# Single swaps in a nanobody designed against a PfkB domain-containing protein

The target was a carbohydrate kinase PfkB domain-containing protein from Bacillota.

Target sequence: MSHIVVVGSCSMDLVVTSDKRPNAGETVLGKSFKTVPGGKGANQAVASARLGADVYMVGRVGDDAYGQDILSNLETQGVRTSYMKPVTEMESGTAHIILAEGDNSIVVVKGANNEVTPDYVREAFSTIDNIGMVLIQQEIPEETVEAVCAICKKKKSLSF

Starting nanobody, numbered sequentially along the chain: DVQLVESGGGLVHPGGSLRLSCAASGRTASKYDMGWFRQAPGKDREFVAAISRRDGATYYADSVQGRFTISRDNDKNSVYLQMNSLKPEDTAVYYCAAGKHAFYMRKERNVNYWGRGTQVTVSS

Predicted starting complex, target first:
Amino acid sequence: MSHIVVVGSCSMDLVVTSDKRPNAGETVLGKSFKTVPGGKGANQAVASARLGADVYMVGRVGDDAYGQDILSNLETQGVRTSYMKPVTEMESGTAHIILAEGDNSIVVVKGANNEVTPDYVREAFSTIDNIGMVLIQQEIPEETVEAVCAICKKKKSLSF
Amino acid sequence: DVQLVESGGGLVHPGGSLRLSCAASGRTASKYDMGWFRQAPGKDREFVAAISRRDGATYYADSVQGRFTISRDNDKNSVYLQMNSLKPEDTAVYYCAAGKHAFYMRKERNVNYWGRGTQVTVSS
């Protein structure tokens, strides 16, 4: 069976609920807090694995507890993580989410996702064999998206 | 429920070599990456080396880079540390360690299981 390769972002979503969102300089008491592994790349990889695909995730995580948690989640969900290499002395990508007043507010810090570089993905594609499909999103550097597209044309692999 | 048993420690002269072994047992032993820490008298336990069971990636402390080589035998759930060009400052108790990811095992707090340790002494 051929592999699906997902190239994309990984993050930890830090989700706070409260009655109201704070104005600048204001402190508000929140109701709850949780962390949820996320990122468009990671979510696609997990979804594909749950549908029975043999999936590689190509991405980066940080040198922190969130990075370790992101990797553990992918592995538990059956995603291959040999190309989820941590970045020394850099933080994992995070999304800081306030759920209040029936809506959300999000601050995204890309962190290690900025290190999903063209050279990094070229190395991954030179090593992973039997690629049947490539999935990509634009939450990684634009030049990397272009590099993946170029690789797919050379290998005649599908890209989405 | 993972047990780690070290062997191969001993006394050696400076410039010499030793090979440490660690065998992992237990129902979930095959799910862990493995590595080595060491603790010299009066010092904190420090990272030495770790190796990934998935892709064989290796990580070394700067102080041992180029002199020590970590390797593994997945069939035996075993890890080895070849220590060459030994120096008096390598004298320590060496602990086998197991963790979920070799990269994160560079930090002691990310180690899930420890061996009892084996003494390495480098002396004239």

All structures and effects described here were computed by a prediction model, and real binding may differ.

## Asp55Leu

Swapping Asp55 in the binder's CDR2 for leucine sharply decreased predicted affinity. The aspartate had only grazed target Ser82, yet the mutant could not be placed on the target with confidence. So faint a contact did not explain the loss, although the loop may have needed a charged or short side chain here. The starting design remained the parent sequence.

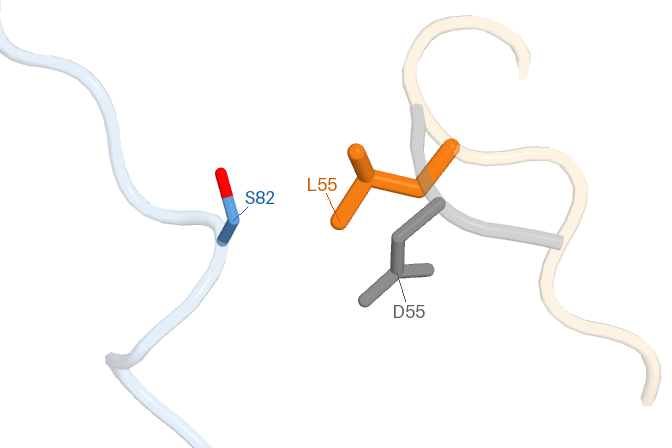
Asp55Leu near target Ser82, with the old side chain in gray, the new one in orange and the target in blue. The close-ups each come from a single predicted structure, whose polar contacts are dashed; the text counts only contacts that most of the models share.

## Tyr104Met

With Tyr104Met in CDR3, computed binding went down steeply, and the swap was discarded. The tyrosine had hydrogen-bonded to the backbone of target Gly62 and Gln68 and lain against Asp63, Gly67, Gln68, Leu71 and Pro86. The mutant had no reliable binding mode, probably because methionine offered neither a flat ring to cover these residues nor a hydroxyl to bond with the backbone.

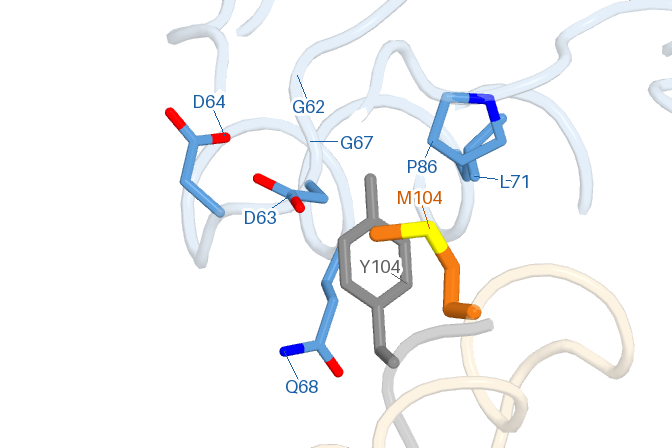
Tyr104Met among target Gly62, Asp63, Gly67, Gln68, Leu71 and Pro86.

## Arg54Tyr

The CDR2 mutant Arg54Tyr was expected to be a weaker binder than the parent sequence. Arginine had formed a salt bridge with Glu75 on a target helix, whereas tyrosine merely brushed target Glu75, Thr81 and Ser82. The neutral ring apparently gave up a charge pair without gaining enough packing in return, and Arg54 stayed.

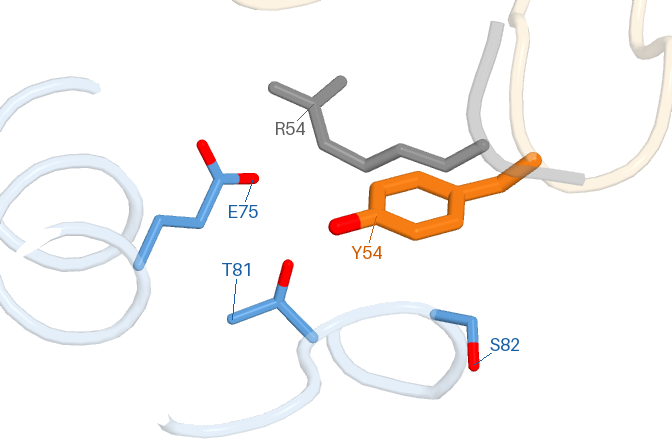
Arg54Tyr beside target Glu75, Thr81 and Ser82.

## Asp55Gln

The predicted effect of Asp55Gln in CDR2 was strongly negative. As with leucine, no dependable complex emerged, a result out of proportion to the aspartate's glancing contact with target Ser82. Since glutamine is polar but neutral and longer, polarity alone seemed insufficient at this position. Asp55 was retained.

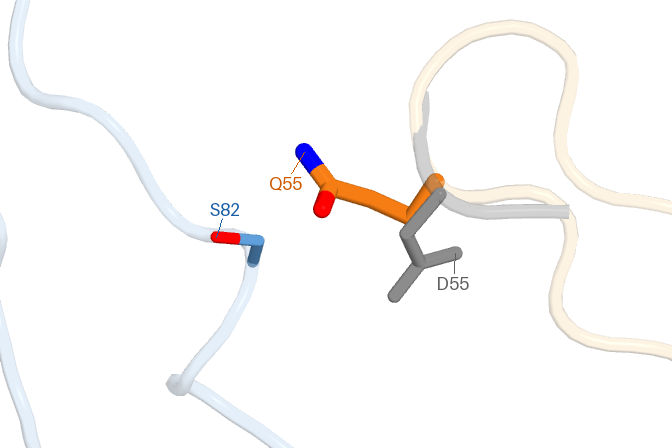
Asp55Gln overlaid on the parent's pose, near target Ser82.

## His101Tyr

Swapping His101 in CDR3 for tyrosine increased predicted affinity. Histidine had rested on target Leu71 and hydrogen-bonded to Glu75. Tyrosine kept both interactions, and added packing against target Glu75 and a hydrogen bond to the backbone of Ser72. Its longer reach across the helix presumably outweighed the loss of the bond between binder Tyr104 and the target's Gln68 backbone. This mutant became the parent sequence.

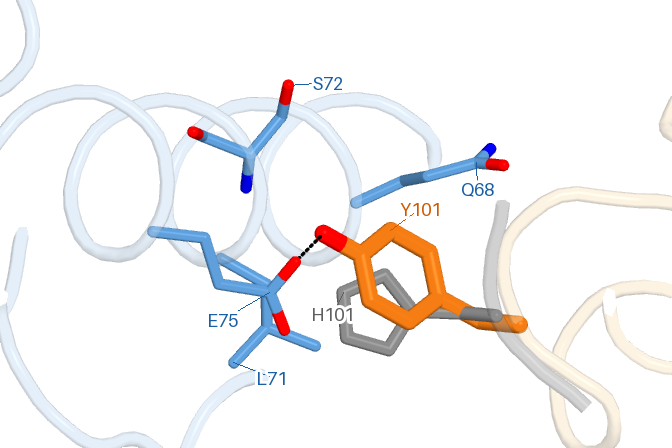
His101Tyr with target Gln68, Leu71, Ser72 and Glu75.

## Tyr101Asn

At the same position, Tyr101Asn made computed binding go down. Asparagine made only marginal contact with target Leu71 and lacked the tyrosine's hydrogen bonds to Ser72 and Glu75. Binder Asn110 also lost its bond to target Gln68. Although asparagine can donate hydrogen bonds, it was probably too short to reach these partners, and Tyr101 was kept.

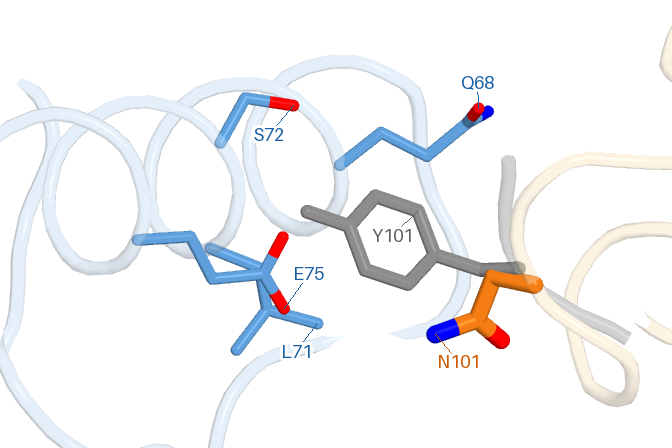
Tyr101Asn facing target Gln68, Leu71, Ser72 and Glu75.

## Tyr104Leu

The CDR3 mutant Tyr104Leu was expected to be a much weaker binder and was dropped. In the parent sequence, the tyrosine bonded to the backbone of target Gly62 and pressed against Asp63, Gly67, Gln68 and Pro86. With leucine, the nanobody's placement became uncertain. Together with the methionine result, this suggested that hydrophobic bulk alone could not satisfy the site.

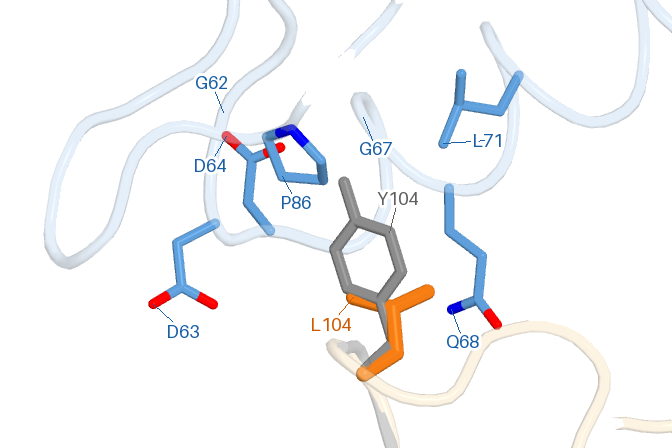
Tyr104Leu overlaid on the parent's pose, among target residues including Gly62, Asp63, Gln68 and Pro86.

## Ser30Gly

Ser30Gly in CDR1 left predicted affinity essentially unchanged. Neither residue made lasting contact with the target, consistent with a position outside the interface. Binder Tyr104 regained its hydrogen bond to the backbone of target Gln68 without evident benefit. The swap was not carried forward.

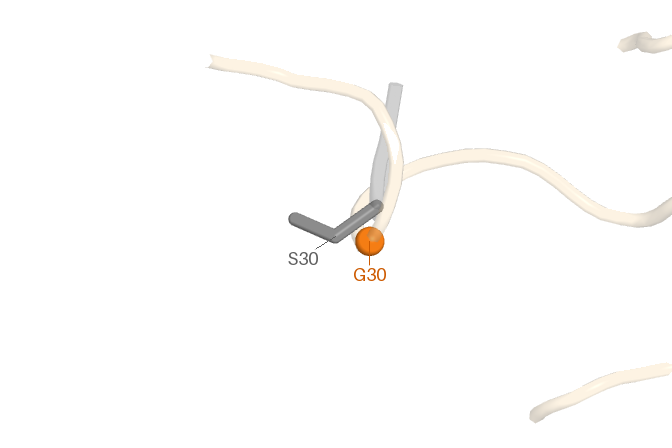
Ser30Gly, with no target residue close enough to be drawn.

## Tyr104Gln

Replacing Tyr104 in CDR3 with glutamine caused a large decrease in predicted affinity. No trustworthy complex was obtained once the ring's packing and the bond to the target's Gly62 backbone were removed. Glutamine can form hydrogen bonds but is smaller and more flexible, so the site seemed to require the shape of tyrosine, perhaps together with its hydroxyl. Tyr104 remained.

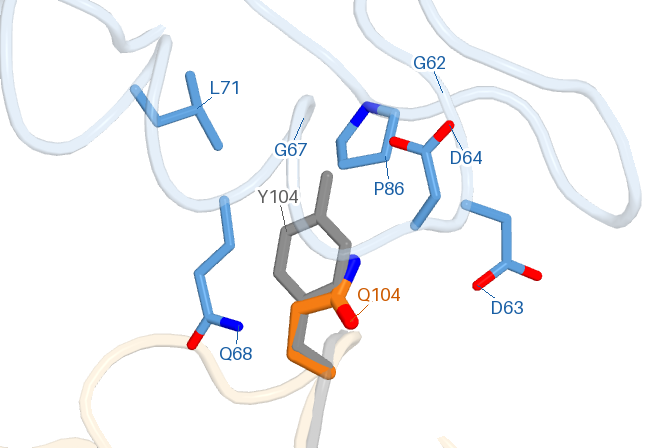
Tyr104Gln overlaid on the parent's pose, with target residues including Gly62, Asp63, Gln68 and Pro86.

## Phe103Arg

For Phe103Arg in CDR3, the predicted effect was strongly negative. Phenylalanine had lain against target Asp63 and Pro86. Arginine contacted target Leu71 and Pro86 and hydrogen-bonded to the backbone of Thr81 and Met84, while binder Tyr104 recovered its bond to the target's Gln68 backbone. However, binder Arg106 lost its salt bridge with target Asp63. The new bonds apparently could not repay the loss of that charge pair and the aromatic packing, and Phe103 was kept.

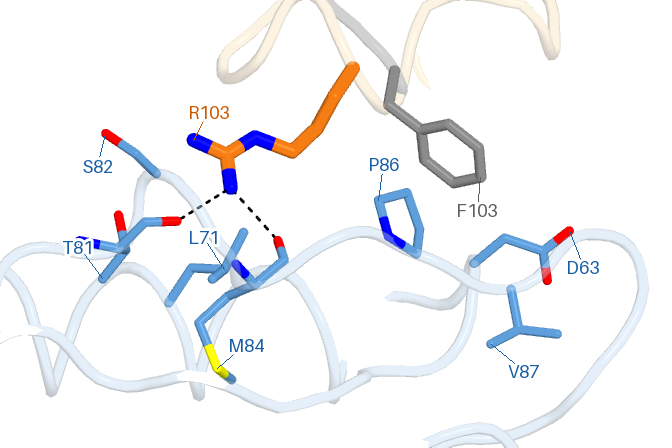
Phe103Arg with target residues including Asp63, Leu71, Thr81, Met84 and Pro86.

## Ala57Asp

With Ala57Asp in CDR2, computed binding went up. Alanine had no persistent partner, whereas aspartate formed a salt bridge with Lys85 on a target strand. Binder Arg54 also gained a hydrogen bond to target Thr81. Placing a carboxylate opposite the lysine probably extended the interface through a previously idle position. The swap joined Tyr101 in the parent sequence.

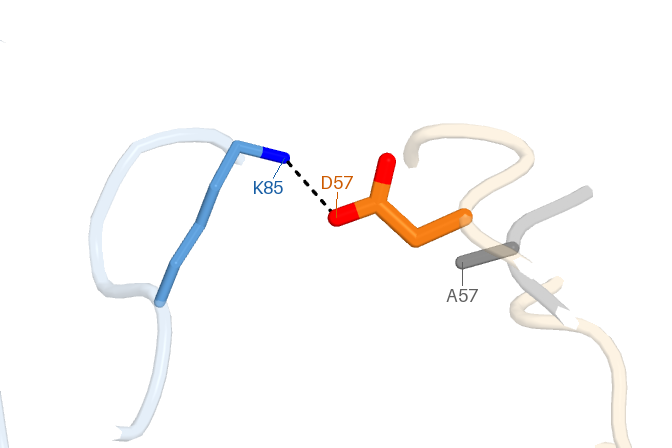
Ala57Asp next to target Lys85.

## Met105Leu

Swapping Met105 in CDR3 for leucine decreased predicted affinity, so methionine stayed. Neither side chain engaged the target steadily, although binder Arg54 lost its hydrogen bond to target Thr81. The contacts gave no clear explanation. A branched side chain between binder Tyr104 and Arg106 may have altered how the loop was supported.

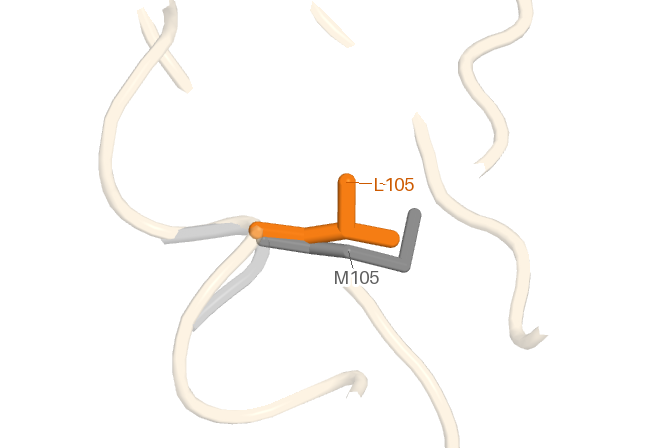
Met105Leu, with no target residue near enough to show.

## Ala29Ser

The predicted effect of Ala29Ser in CDR1 was about neutral, and the parent sequence was retained. This position had no stable target contact before or after, so the added hydroxyl found no partner there. Binder Arg54 exchanged its hydrogen bond to target Thr81 for one to the backbone of Met84, apparently an even trade.

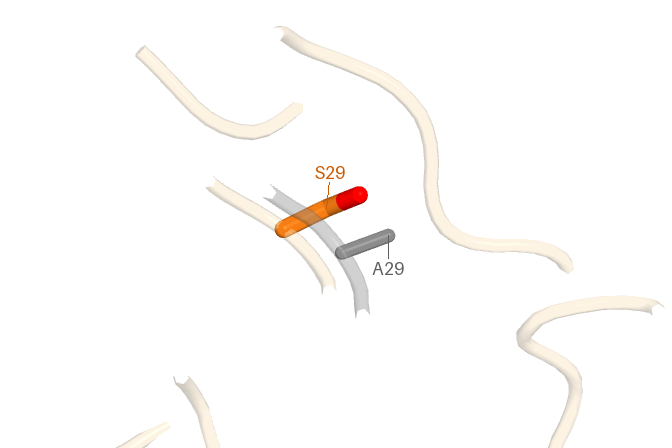
Ala29Ser, with no target residue within drawing range.

## Tyr101Val

The CDR3 mutant Tyr101Val was expected to be a far weaker binder. Valine only skimmed target Leu71, losing the ring's packing and the hydrogen bonds to Ser72 and Glu75. The return of the bond from binder Tyr104 to the target's Gln68 backbone did not compensate. Like asparagine, valine was probably too short to span the helix surface, and the swap was rejected.

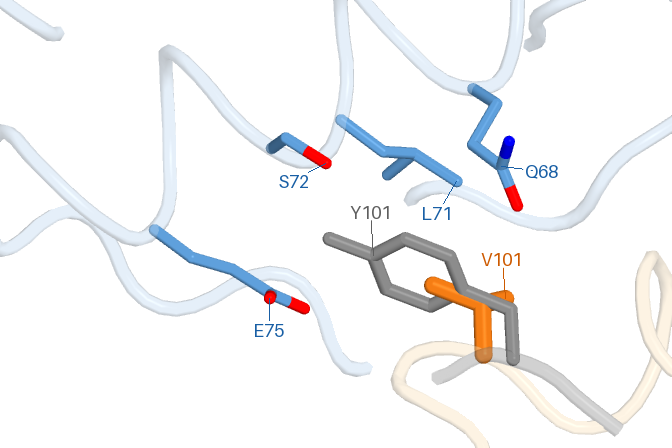
Tyr101Val opposite target Gln68, Leu71, Ser72 and Glu75.

## Arg53Lys

Replacing Arg53 in CDR2 with lysine increased predicted affinity. Neither residue held a contact with the target, and the positive charge was preserved. The neighbouring binder Arg54, however, gained packing against target Leu71 and Thr81 and a hydrogen bond to the Met84 backbone, while losing its bond to the Thr81 side chain. The benefit was therefore probably indirect. Ala29Ser had produced the same exchange of bonds without a gain, which pointed tentatively to the added packing. This mutant became the parent sequence.

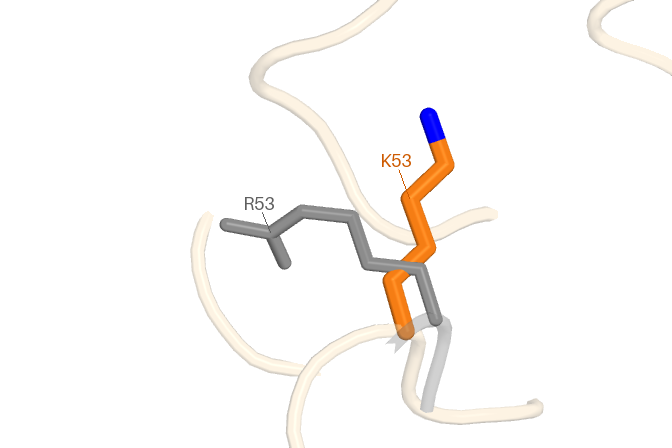
Arg53Lys, with no target residue close enough to appear.

## Tyr101Phe

With Tyr101Phe in CDR3, computed binding went down. Phenylalanine covered target Gln68, Leu71, Ser72 and Glu75, but the hydrogen bonds to the Ser72 backbone and Glu75 disappeared. Binder Arg54 also shifted, gaining a salt bridge with target Glu75 while losing its packing against Leu71 and Thr81 and its bond to the Thr81 backbone. Because the swap removed only a hydroxyl, that group appeared to contribute beyond the ring itself. Tyr101 was retained.

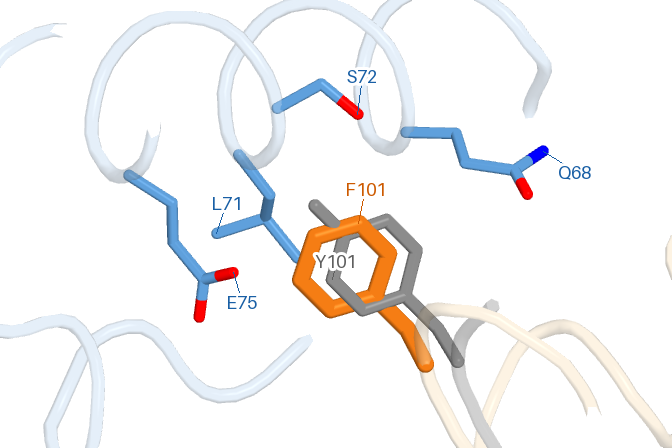
Tyr101Phe against target Gln68, Leu71, Ser72 and Glu75.

## His101Tyr, Ala57Asp and Arg53Lys together

The best design carried these three swaps. It had a confidently modelled interface and was expected to be a much stronger binder than the starting nanobody.

Final sequence: DVQLVESGGGLVHPGGSLRLSCAASGRTASKYDMGWFRQAPGKDREFVAAISKRDGDTYYADSVQGRFTISRDNDKNSVYLQMNSLKPEDTAVYYCAAGKYAFYMRKERNVNYWGRGTQVTVSS

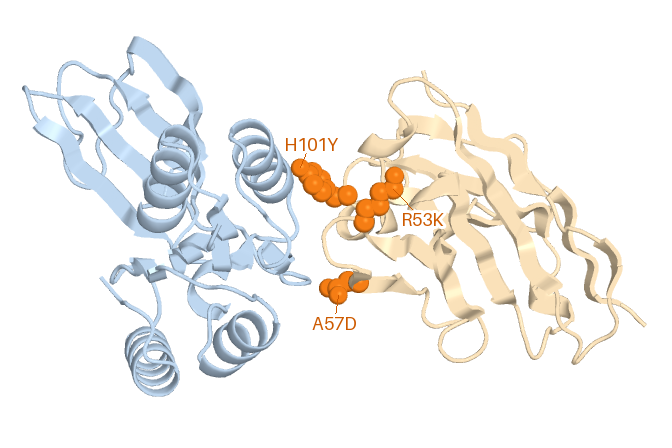
The final complex, with the target in pale blue, the binder in pale orange and the side chains changed by Arg53Lys, Ala57Asp and His101Tyr as orange spheres.

## What the predictions favored

The predictions favored three aromatic side chains in the binder's CDR3. Tyr104 lay across the target's Gly62 and Asp63 loop, the adjoining helix and Pro86, and Phe103 covered target Asp63, Pro86 and Thr88. Position 101 did best with tyrosine, which combined packing around target Leu71 with hydrogen bonds to Ser72 and Glu75. Around these rings, binder Arg106 paired with target Asp63, and binder Lys100 and Asn110 bonded to target Ser72 and Gln68, respectively, although none of these three binder positions was varied.

In CDR2, the preferred residues were lysine at 53, arginine at 54 to reach the backbone of target Thr81 and Met84, and aspartate at 55 and 57. Both aspartates formed salt bridges with target Lys85 in the final complex, which may help explain why neutral replacements for Asp55 fared so poorly.

The predictions argued against non-aromatic residues at binder position 104, arginine at 103, short side chains or loss of the hydroxyl at 101, tyrosine at 54, loss of the charge at 55 and leucine at 105. The small CDR1 swaps made little difference. Overall, they favored a binder with aromatic rings against the target's helix and loops and negative charge facing its Lys85.